A glycine, the one residue with no side chain, sits in a loop near the start of our target and leaves the backbone there open to a partner. The target is a Mor transcription activator domain-containing protein from Alphaproteobacteria, possibly a single domain of it.

Target sequence: MTLPRPIGAIARFAQIIGPEAAFRLAEAHGGTRVYVPHKAAGSDLAKIIGDDAAALMTTEWQGVQVKIPVAREWRCVTYRSRGDTYDDIALRLGCDISTVHKILRAQQMTHVQLDFFPADLRP

The starting design is a 64-residue minibinder: DEEYEDLSEAALEAFIDEYEDDLESDFSIYLQQNPELAELDQAETFRRFARRNYRRIVRRRRRR

Predicted structure:
């Protein structure tokens, strides 16, 4: 399954380590700080995002505690594209379901050139 | 608060960390209004947006 285009703070991580690795990082550590070791091989980081992505991350941030974005919008859109219900998405993200509704409305208006029946609901 | 000066890289990171949801919500509207920006480097565009709008976003949250 192809990931939606990264949006928000996570876009920088996706640019450096790739979108798939960035998504896994946000799911595992979103909203927390991660120590980036000097050597990626065999690290807990590498177990989460893979050796190649971990090596790229060490090149950028070795020896630093890095705050990982929650990536709420990107994860929300991704989960929805996989068929998750709004309730499931809210549970995964730890947010109110109204936040999920707001995000998905905003993303549809941004990414959809034409709707069949344009929503009258706006952010 | 850093209202009167350009943000250092560290201050920008702290702002993005604290205001991630506010920023992403505003940035989504900004992209909707300026769809050509979707073709640009999204990491750079988002950070530039954050740097240009941090005073407005901080002030808005304080009023809530």
């Amino acid at each position: 399954m192809t990931l939606p285009r990264p949006i928000g703070a996570i876009a920088r991580f996706a640019q450096i380590i790739g979108p798939e690795a960035a998504f896994r990082l946000a799911e595992a550590h979103g909203g927390t700080r991660v120590y980036v070791p000097h050597k990626a091989a065999g690290s807990d980081l590498a177990k989460i995002i893979g050796d190649d992505a971990a090596a790229l991350m060490t090149t950028e941030w070795q020896g630093v505690q890095v705050k990982i974005p929650v990536a709420r919008e990107w994860r929300c859109v991704t989960y929805r594209s996989r068929g998750d219900t709004y309730d499931d998405i809210a549970l995964r993200l730890g947010c109110d379901i109204s936040t999920v509704h707001k995000i998905l409305r905003a993303q549809q208006m941004t990414h959809v050139q034409l709707d069949f029946f344009p929503a009258d609901l706006r952010p | 608060d850093e209202e009167y000066e350009d943000l250092s890289e560290a201050a920008l990171e702290a702002f993005i960390d604290e205001y991630e949801d506010d920023l992403e919500s505003d940035f989504s509207i900004y992209l909707q209004q300026n769809p050509e920006l979707a073709e640009l480097d999204q990491a750079e565009t988002f950070r530039r947006f954050a740097r240009r709008n941090y005073r407005r976003i901080v002030r808005r949250r304080r009023r809530r």

That glycine is Gly8. The binder lays its second helix across it and its neighbours, while the fourth helix faces the target's Arg5, Ala11 and Arg12. Every structure and outcome here is computed, and none is measured at the bench. Each candidate makes replacements in the parent, the best design so far, and is compared with it.

## Candidate 1

Problem: Classify the predicted effect of S28D with R47G on binding as increased, decreased or unchanged.

Solution: Sharply decreased, with no reliable pose. The binder's Ser28, in helix 2, grazes the target's Glu73, which could repel an aspartate. Its Arg47 rests against the target's Arg12 despite their like charges, and glycine there may loosen helix 4. Either replacement could be responsible.

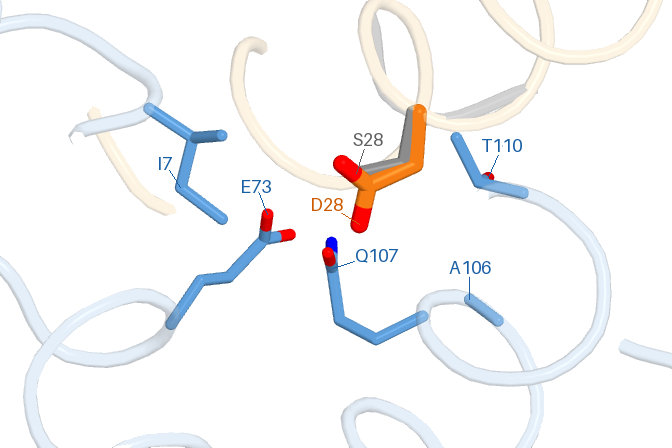
S28D, overlaid on the parent's pose near Glu73 and Gln107, with the old side chain gray, the new one orange and target residues blue. In every panel, a dashed line is a polar contact in that particular model; the text goes by what most predictions agree on, which may be fewer bonds.

## Candidate 2

Problem: Would E39M with F46L hurt how this binder sticks to the target?

Solution: Yes, it is predicted to hurt badly, leaving no dependable pose. The binder's Glu39, in helix 3, only brushes the target's Arg5, while Phe46, in helix 4, covers the target's Gly8 and Ala9. This pair alone cannot tell us which change matters.

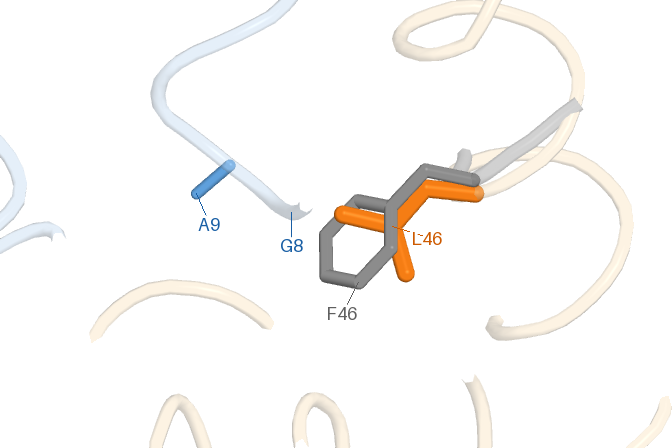
F46L, overlaid on the parent's pose beside the target's Gly8 and Ala9.

## Candidate 3

Problem: With I16H, would the binder hold the target more firmly?

Solution: No, far less firmly in the model, which cannot place it with confidence. The binder's Ile16 hardly reaches the target's Ala9, so contacts explain little. Perhaps polar histidine disturbs the packing that supports helix 2.

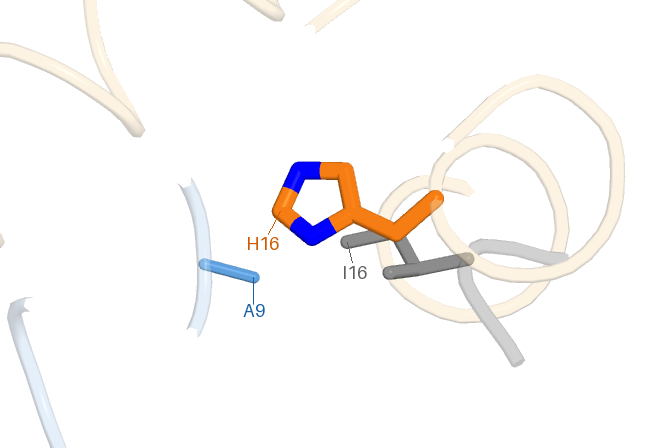
I16H beside the target's Ala9.

## Candidate 4

Problem: Does E24D increase predicted binding, decrease it or leave it unchanged?

Solution: It increases it, and this becomes the parent. The binder's Glu24, in helix 2, lies against the target's Gly8 and hydrogen-bonds to the Ala9 backbone, but sits near negative Glu73. Aspartate, one carbon shorter, keeps both contacts and stands further from that charge, which may help. The binder's Asp17 also gains a salt bridge to the target's Arg33, and its Leu31 meets the target's Ile7.

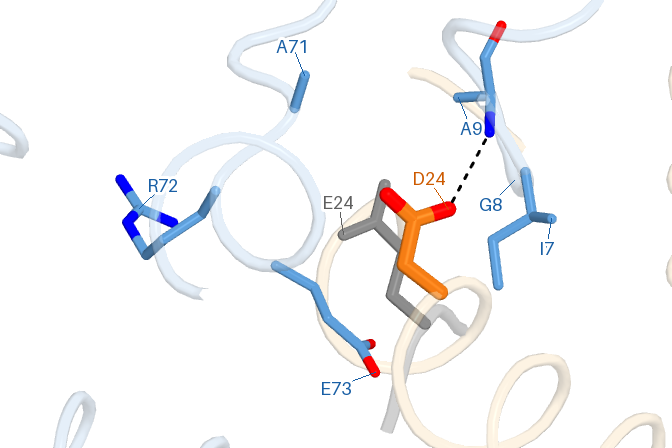
E24D among the target's Gly8, Ala9 and Glu73.

## Candidate 5

Problem: Would D24F with S28N weaken the binder's grip?

Solution: Yes, severely by prediction, and no trustworthy pose remains. Phenylalanine cannot make the side-chain hydrogen bond that the binder's Asp24 offers the target's Ala9 backbone. The binder's Ser28 now bonds to the target's Glu73, and longer asparagine may fit poorly. The two effects cannot be separated.

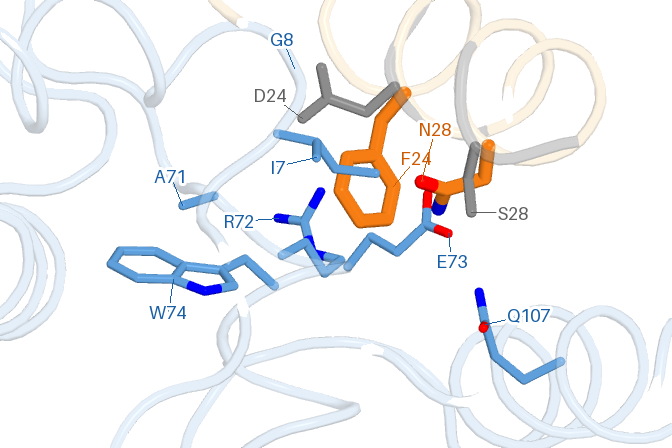
D24F and S28N, overlaid on the parent's pose near the target's Gly8 and Glu73.

## Candidate 6

Problem: Had the parent carried S25N and F27R, would it hold on more tightly?

Solution: No, the predicted hold is much weaker and the pose uncertain. In helix 2, Ser25 skims the target's Glu73, and Phe27 skims its Ile7 and Gly8. Putting a charge beside greasy Ile7 is plausibly costly, though the asparagine may contribute.

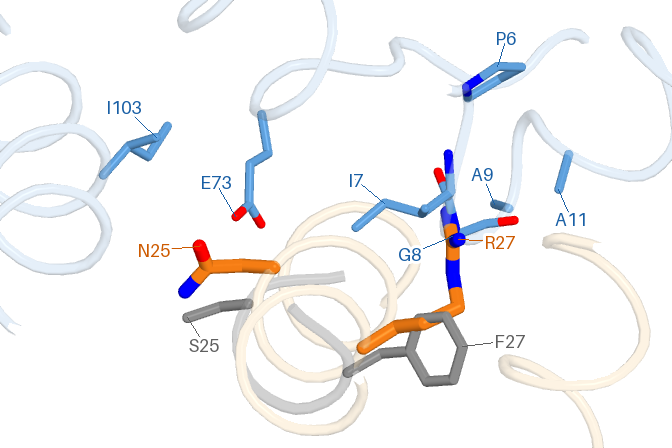
S25N and F27R, overlaid on the parent's pose near the target's Ile7, Gly8 and Glu73.

## Candidate 7

Problem: Classify predicted binding after D17E: increased, decreased or unchanged?

Solution: Essentially unchanged, so the parent stays. Either acid at this helix 2 position pairs with the target's Arg33 and rests against Lys67. Those long, flexible side chains presumably accommodate the extra carbon.

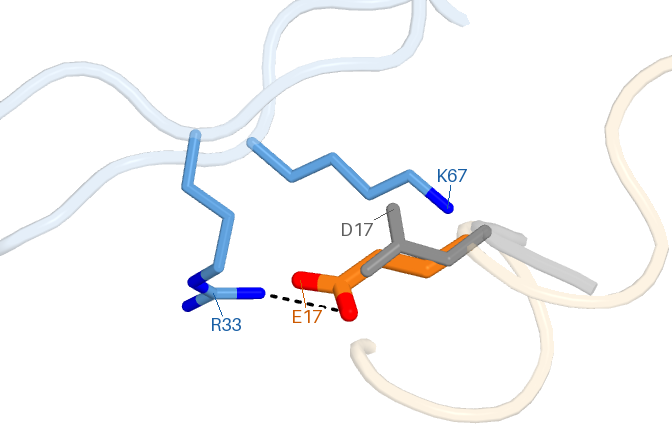
D17E with the target's Arg33 and Lys67.

## Candidate 8

Problem: Would E9L with D24I hurt binding?

Solution: Yes, a large loss is predicted, with no settled pose. The binder's Glu9 has no lasting target contact, whereas isoleucine at 24 removes the group that bonds to the target's Ala9 backbone. Suspicion falls on position 24, though neither change is isolated.

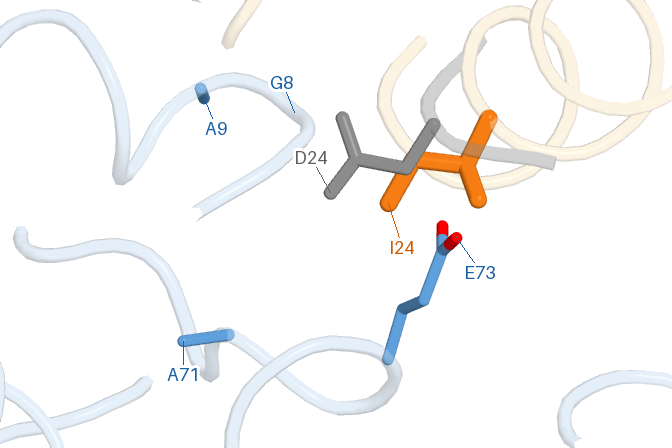
D24I near the target's Gly8, Ala9 and Glu73.

## Candidate 9

Problem: Would the binder hold on more firmly with Q42R?

Solution: No, it is expected to hold less firmly. The binder's Gln42, in helix 4, leans on the target's Arg5. Arginine gains a hydrogen bond to the target's Pro6 backbone but brings positive charge beside Arg5, and the binder's Asp24 slips off Gly8. These costs seem to outweigh the new bond.

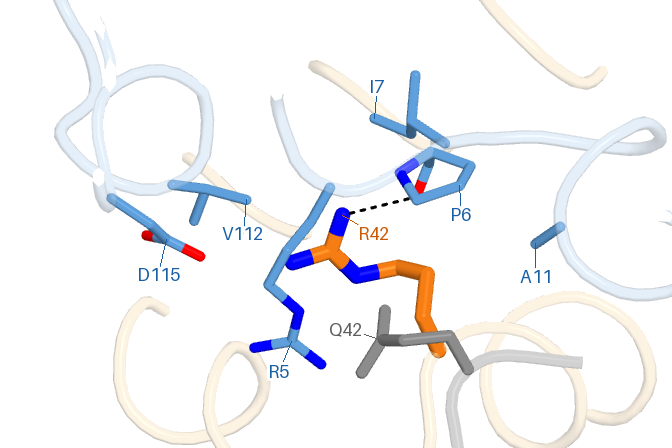
Q42R beside the target's Arg5 and Pro6.

## Candidate 10

Problem: Does E20L raise, lower or preserve predicted binding?

Solution: It lowers it drastically, and the pose becomes unreliable. From helix 2, Glu20 nestles against the target's Ala9, Pro69 and Val70 and hydrogen-bonds to the backbone of Val70 and Ala71. The neighbours look greasy, but leucine cannot accept bonds from backbone amides, which probably explains the loss.

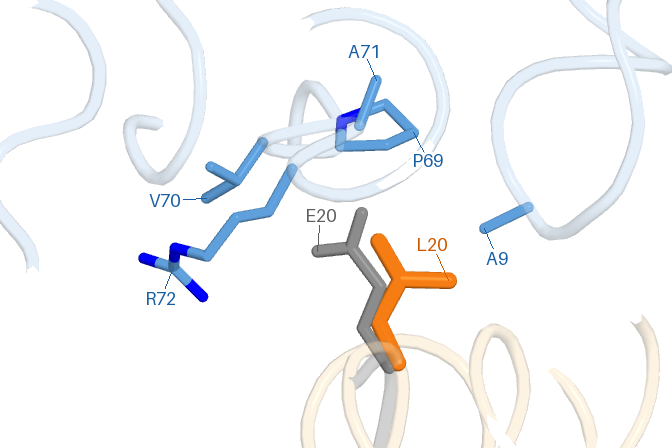
E20L, overlaid on the parent's pose near the target's Pro69, Val70 and Ala71.

## Candidate 11

Problem: Would A43R harm the binder's hold?

Solution: Yes, greatly, in a prediction that finds no convincing pose. The binder's Ala43 sits against the target's helix at Ala11 and Arg12. Arginine probably lacks room there, and it brings a like charge toward Arg12.

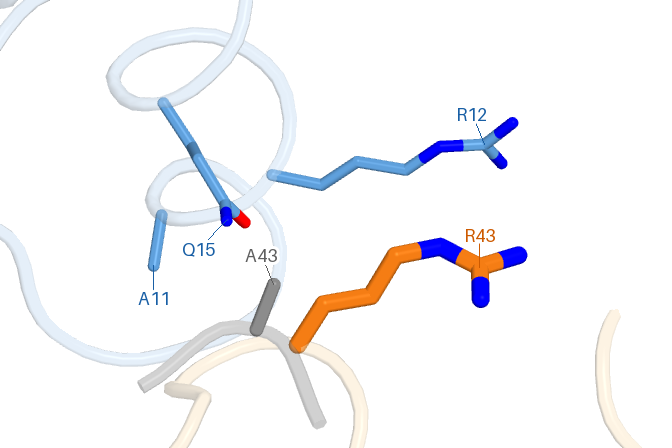
A43R facing the target's Ala11, Arg12 and Gln15.

## Candidate 12

Problem: Had the parent carried Q42M, would it grip more firmly?

Solution: Yes, more firmly by prediction, and this is the new parent. Methionine keeps glutamine's contact with the target's Arg5 and adds Ile7. A flexible, nonpolar chain seems to suit this patch, even though the binder's Asp24 moves close to the target's Glu73.

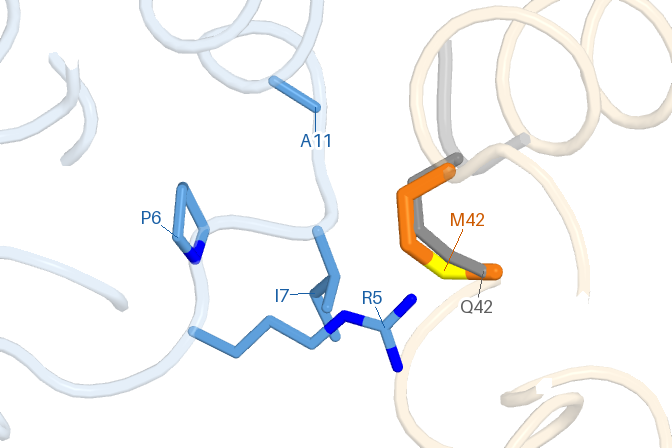
Q42M beside the target's Arg5 and Ile7.

## Candidate 13

Problem: Classify the computed effect of Q32A: is binding stronger, weaker or unchanged?

Solution: About unchanged, so it is not kept. The binder's Gln32, in helix 2, only grazes the target's Ala106. Alanine settles against the target's Thr110, and the binder's Asp24 moves away from Glu73, but neither shift brings a clear gain.

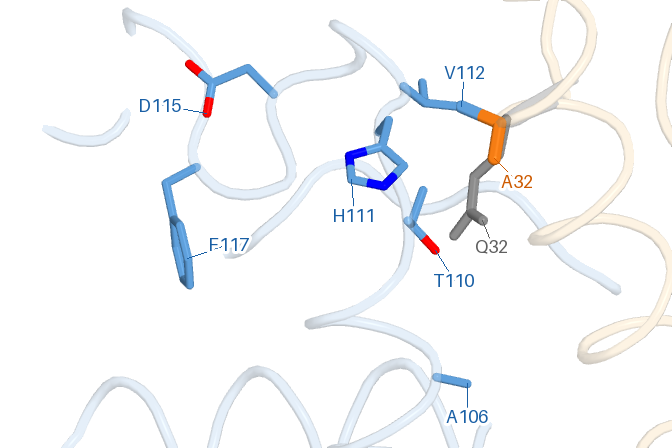
Q32A near the target's Ala106 and Thr110.

## Candidate 14

Problem: Would E13Q with Q32A hurt how the binder sticks?

Solution: No, it is predicted to help, and both replacements enter the parent. In helix 2, Gln13 gives up glutamate's salt bridge to the target's Arg12 and makes no stable contact, while Ala32 meets the target's Thr110 and Val112. The binder's Asp17 and Ser25 gain hydrogen bonds involving backbone, with the target's Lys67 and Glu73 respectively, and Asp24 clears Glu73.

Since Q32A alone changes little, E13Q appears to matter, by itself or in combination. Releasing the salt bridge may let the helix seat better.

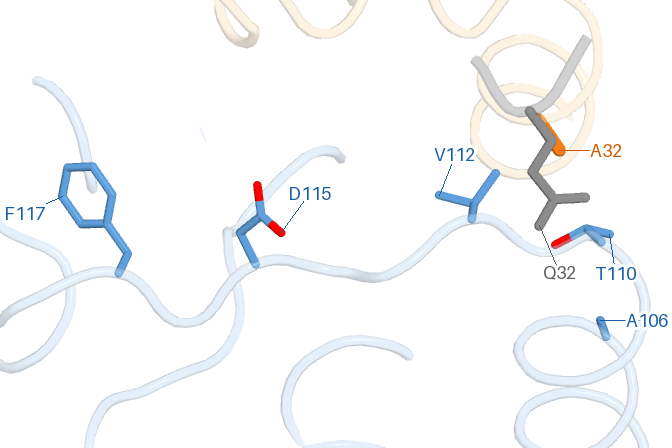
Q32A near the target's Thr110 and Val112.

## Candidate 15

Problem: With M42F, would the hold be firmer?

Solution: No, the modelled hold is weaker. Phenylalanine touches the same target residues as methionine, Arg5 and Ile7, so the contacts do not explain the drop. A rigid ring may fit them less closely than a flexible chain.

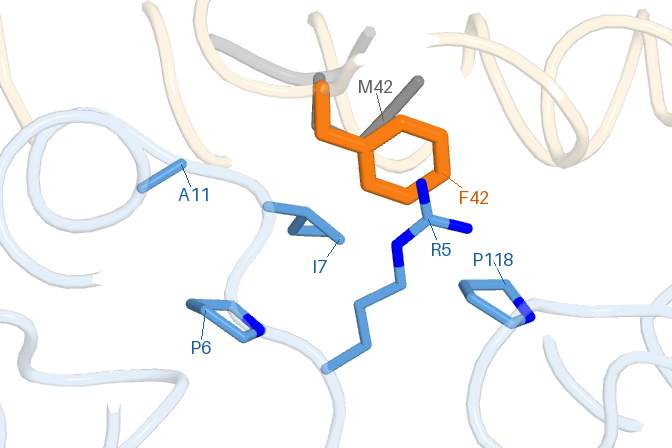
M42F beside the target's Arg5 and Ile7.

## Candidate 16

Problem: Is predicted binding increased, decreased or unchanged by D41S?

Solution: Greatly decreased. Asp41, in the binder's loop before helix 4, hydrogen-bonds to the target's Gln15. Serine, probably too short to reach, makes no steady contact, and the bond between the binder's Ser25 and the target's Glu73 also goes. This loop may help position the whole binder.

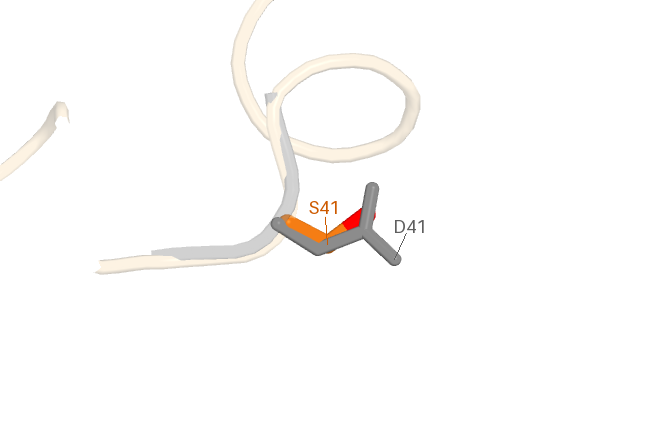
D41S, with the parent overlaid on the new pose and no target residue close enough to draw.

## Candidate 17

Problem: Would F46L by itself hurt binding?

Solution: No, the prediction shows no real effect, and the parent keeps Phe46. Leucine covers the target's Gly8 and Ala9 too, so a ring seems unnecessary. That casts suspicion on E39M in candidate 2, although the parent has changed since then.

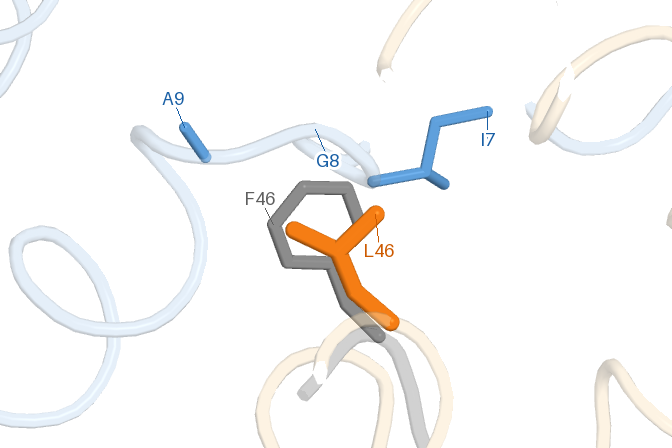
F46L over the target's Gly8 and Ala9.

## Candidate 18

Problem: Had the parent carried A32E and M42W, would it hold more firmly?

Solution: No, it is predicted to hold far less firmly. The binder's Glu32 touches the target's Met109 instead of Thr110 and Val112, and its Trp42 keeps Arg5 but loses Ile7. Both give up small nonpolar contacts, and either could cause the loss.

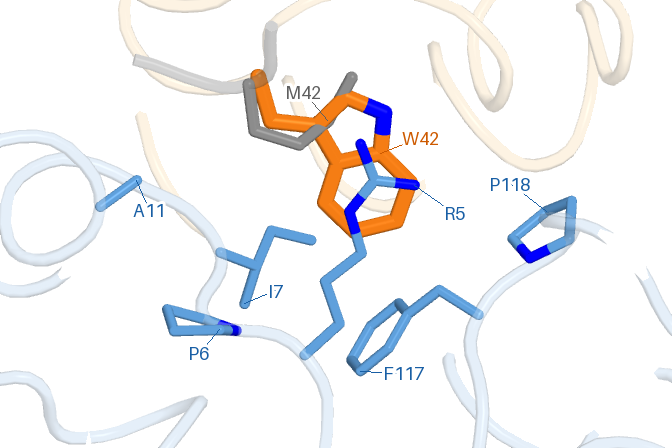
M42W near the target's Arg5 and Ile7.

## What this target wants

The best design is candidate 14, carrying E13Q, E24D, Q32A and Q42M. Its modelled interface is confident, and its predicted binding is far better than the start's.

Final sequence: DEEYEDLSEAALQAFIDEYEDDLDSDFSIYLAQNPELAELDMAETFRRFARRNYRRIVRRRRRR

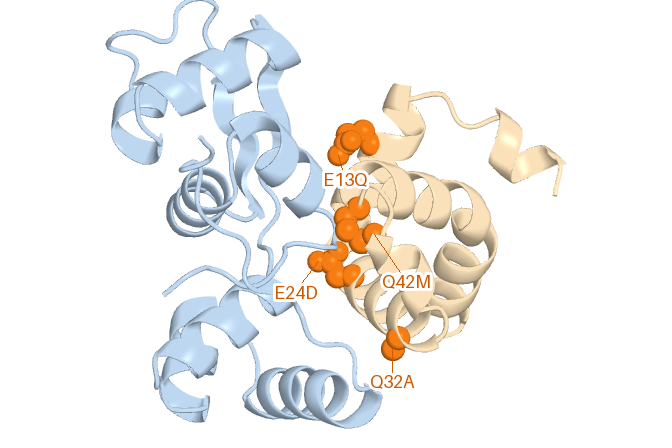
The final complex, with the target pale blue, the binder pale orange and the side chains changed from the start as orange spheres.

The predictions favor three acidic side chains on the binder that serve as hydrogen-bond partners: Glu20 for the target's Val70 and Ala71 backbone, short Asp24 for its Ala9 backbone, and Asp41 for its Gln15. Either acid serves at binder position 17. The binder's Asp21 pairs with the target's Arg72, though it is never varied, while the salt bridge from position 13 is dispensable.

Around these, the models favor nonpolar side chains of the right size: flexible methionine at binder position 42 against the target's Arg5 and Ile7, small alanine at 43, and phenylalanine or leucine at 46 over Gly8 and Ala9. The binder's Phe27 and Leu31 also cover Ile7, and Ala32 fits against Thr110 and Val112.

They disfavor arginine at binder positions 42 and 43, near the target's own arginines, as well as a ring at 42, histidine at 16, leucine at 20 and serine at 41. Greasy side chains at 24 also look risky, though they appear only in paired replacements.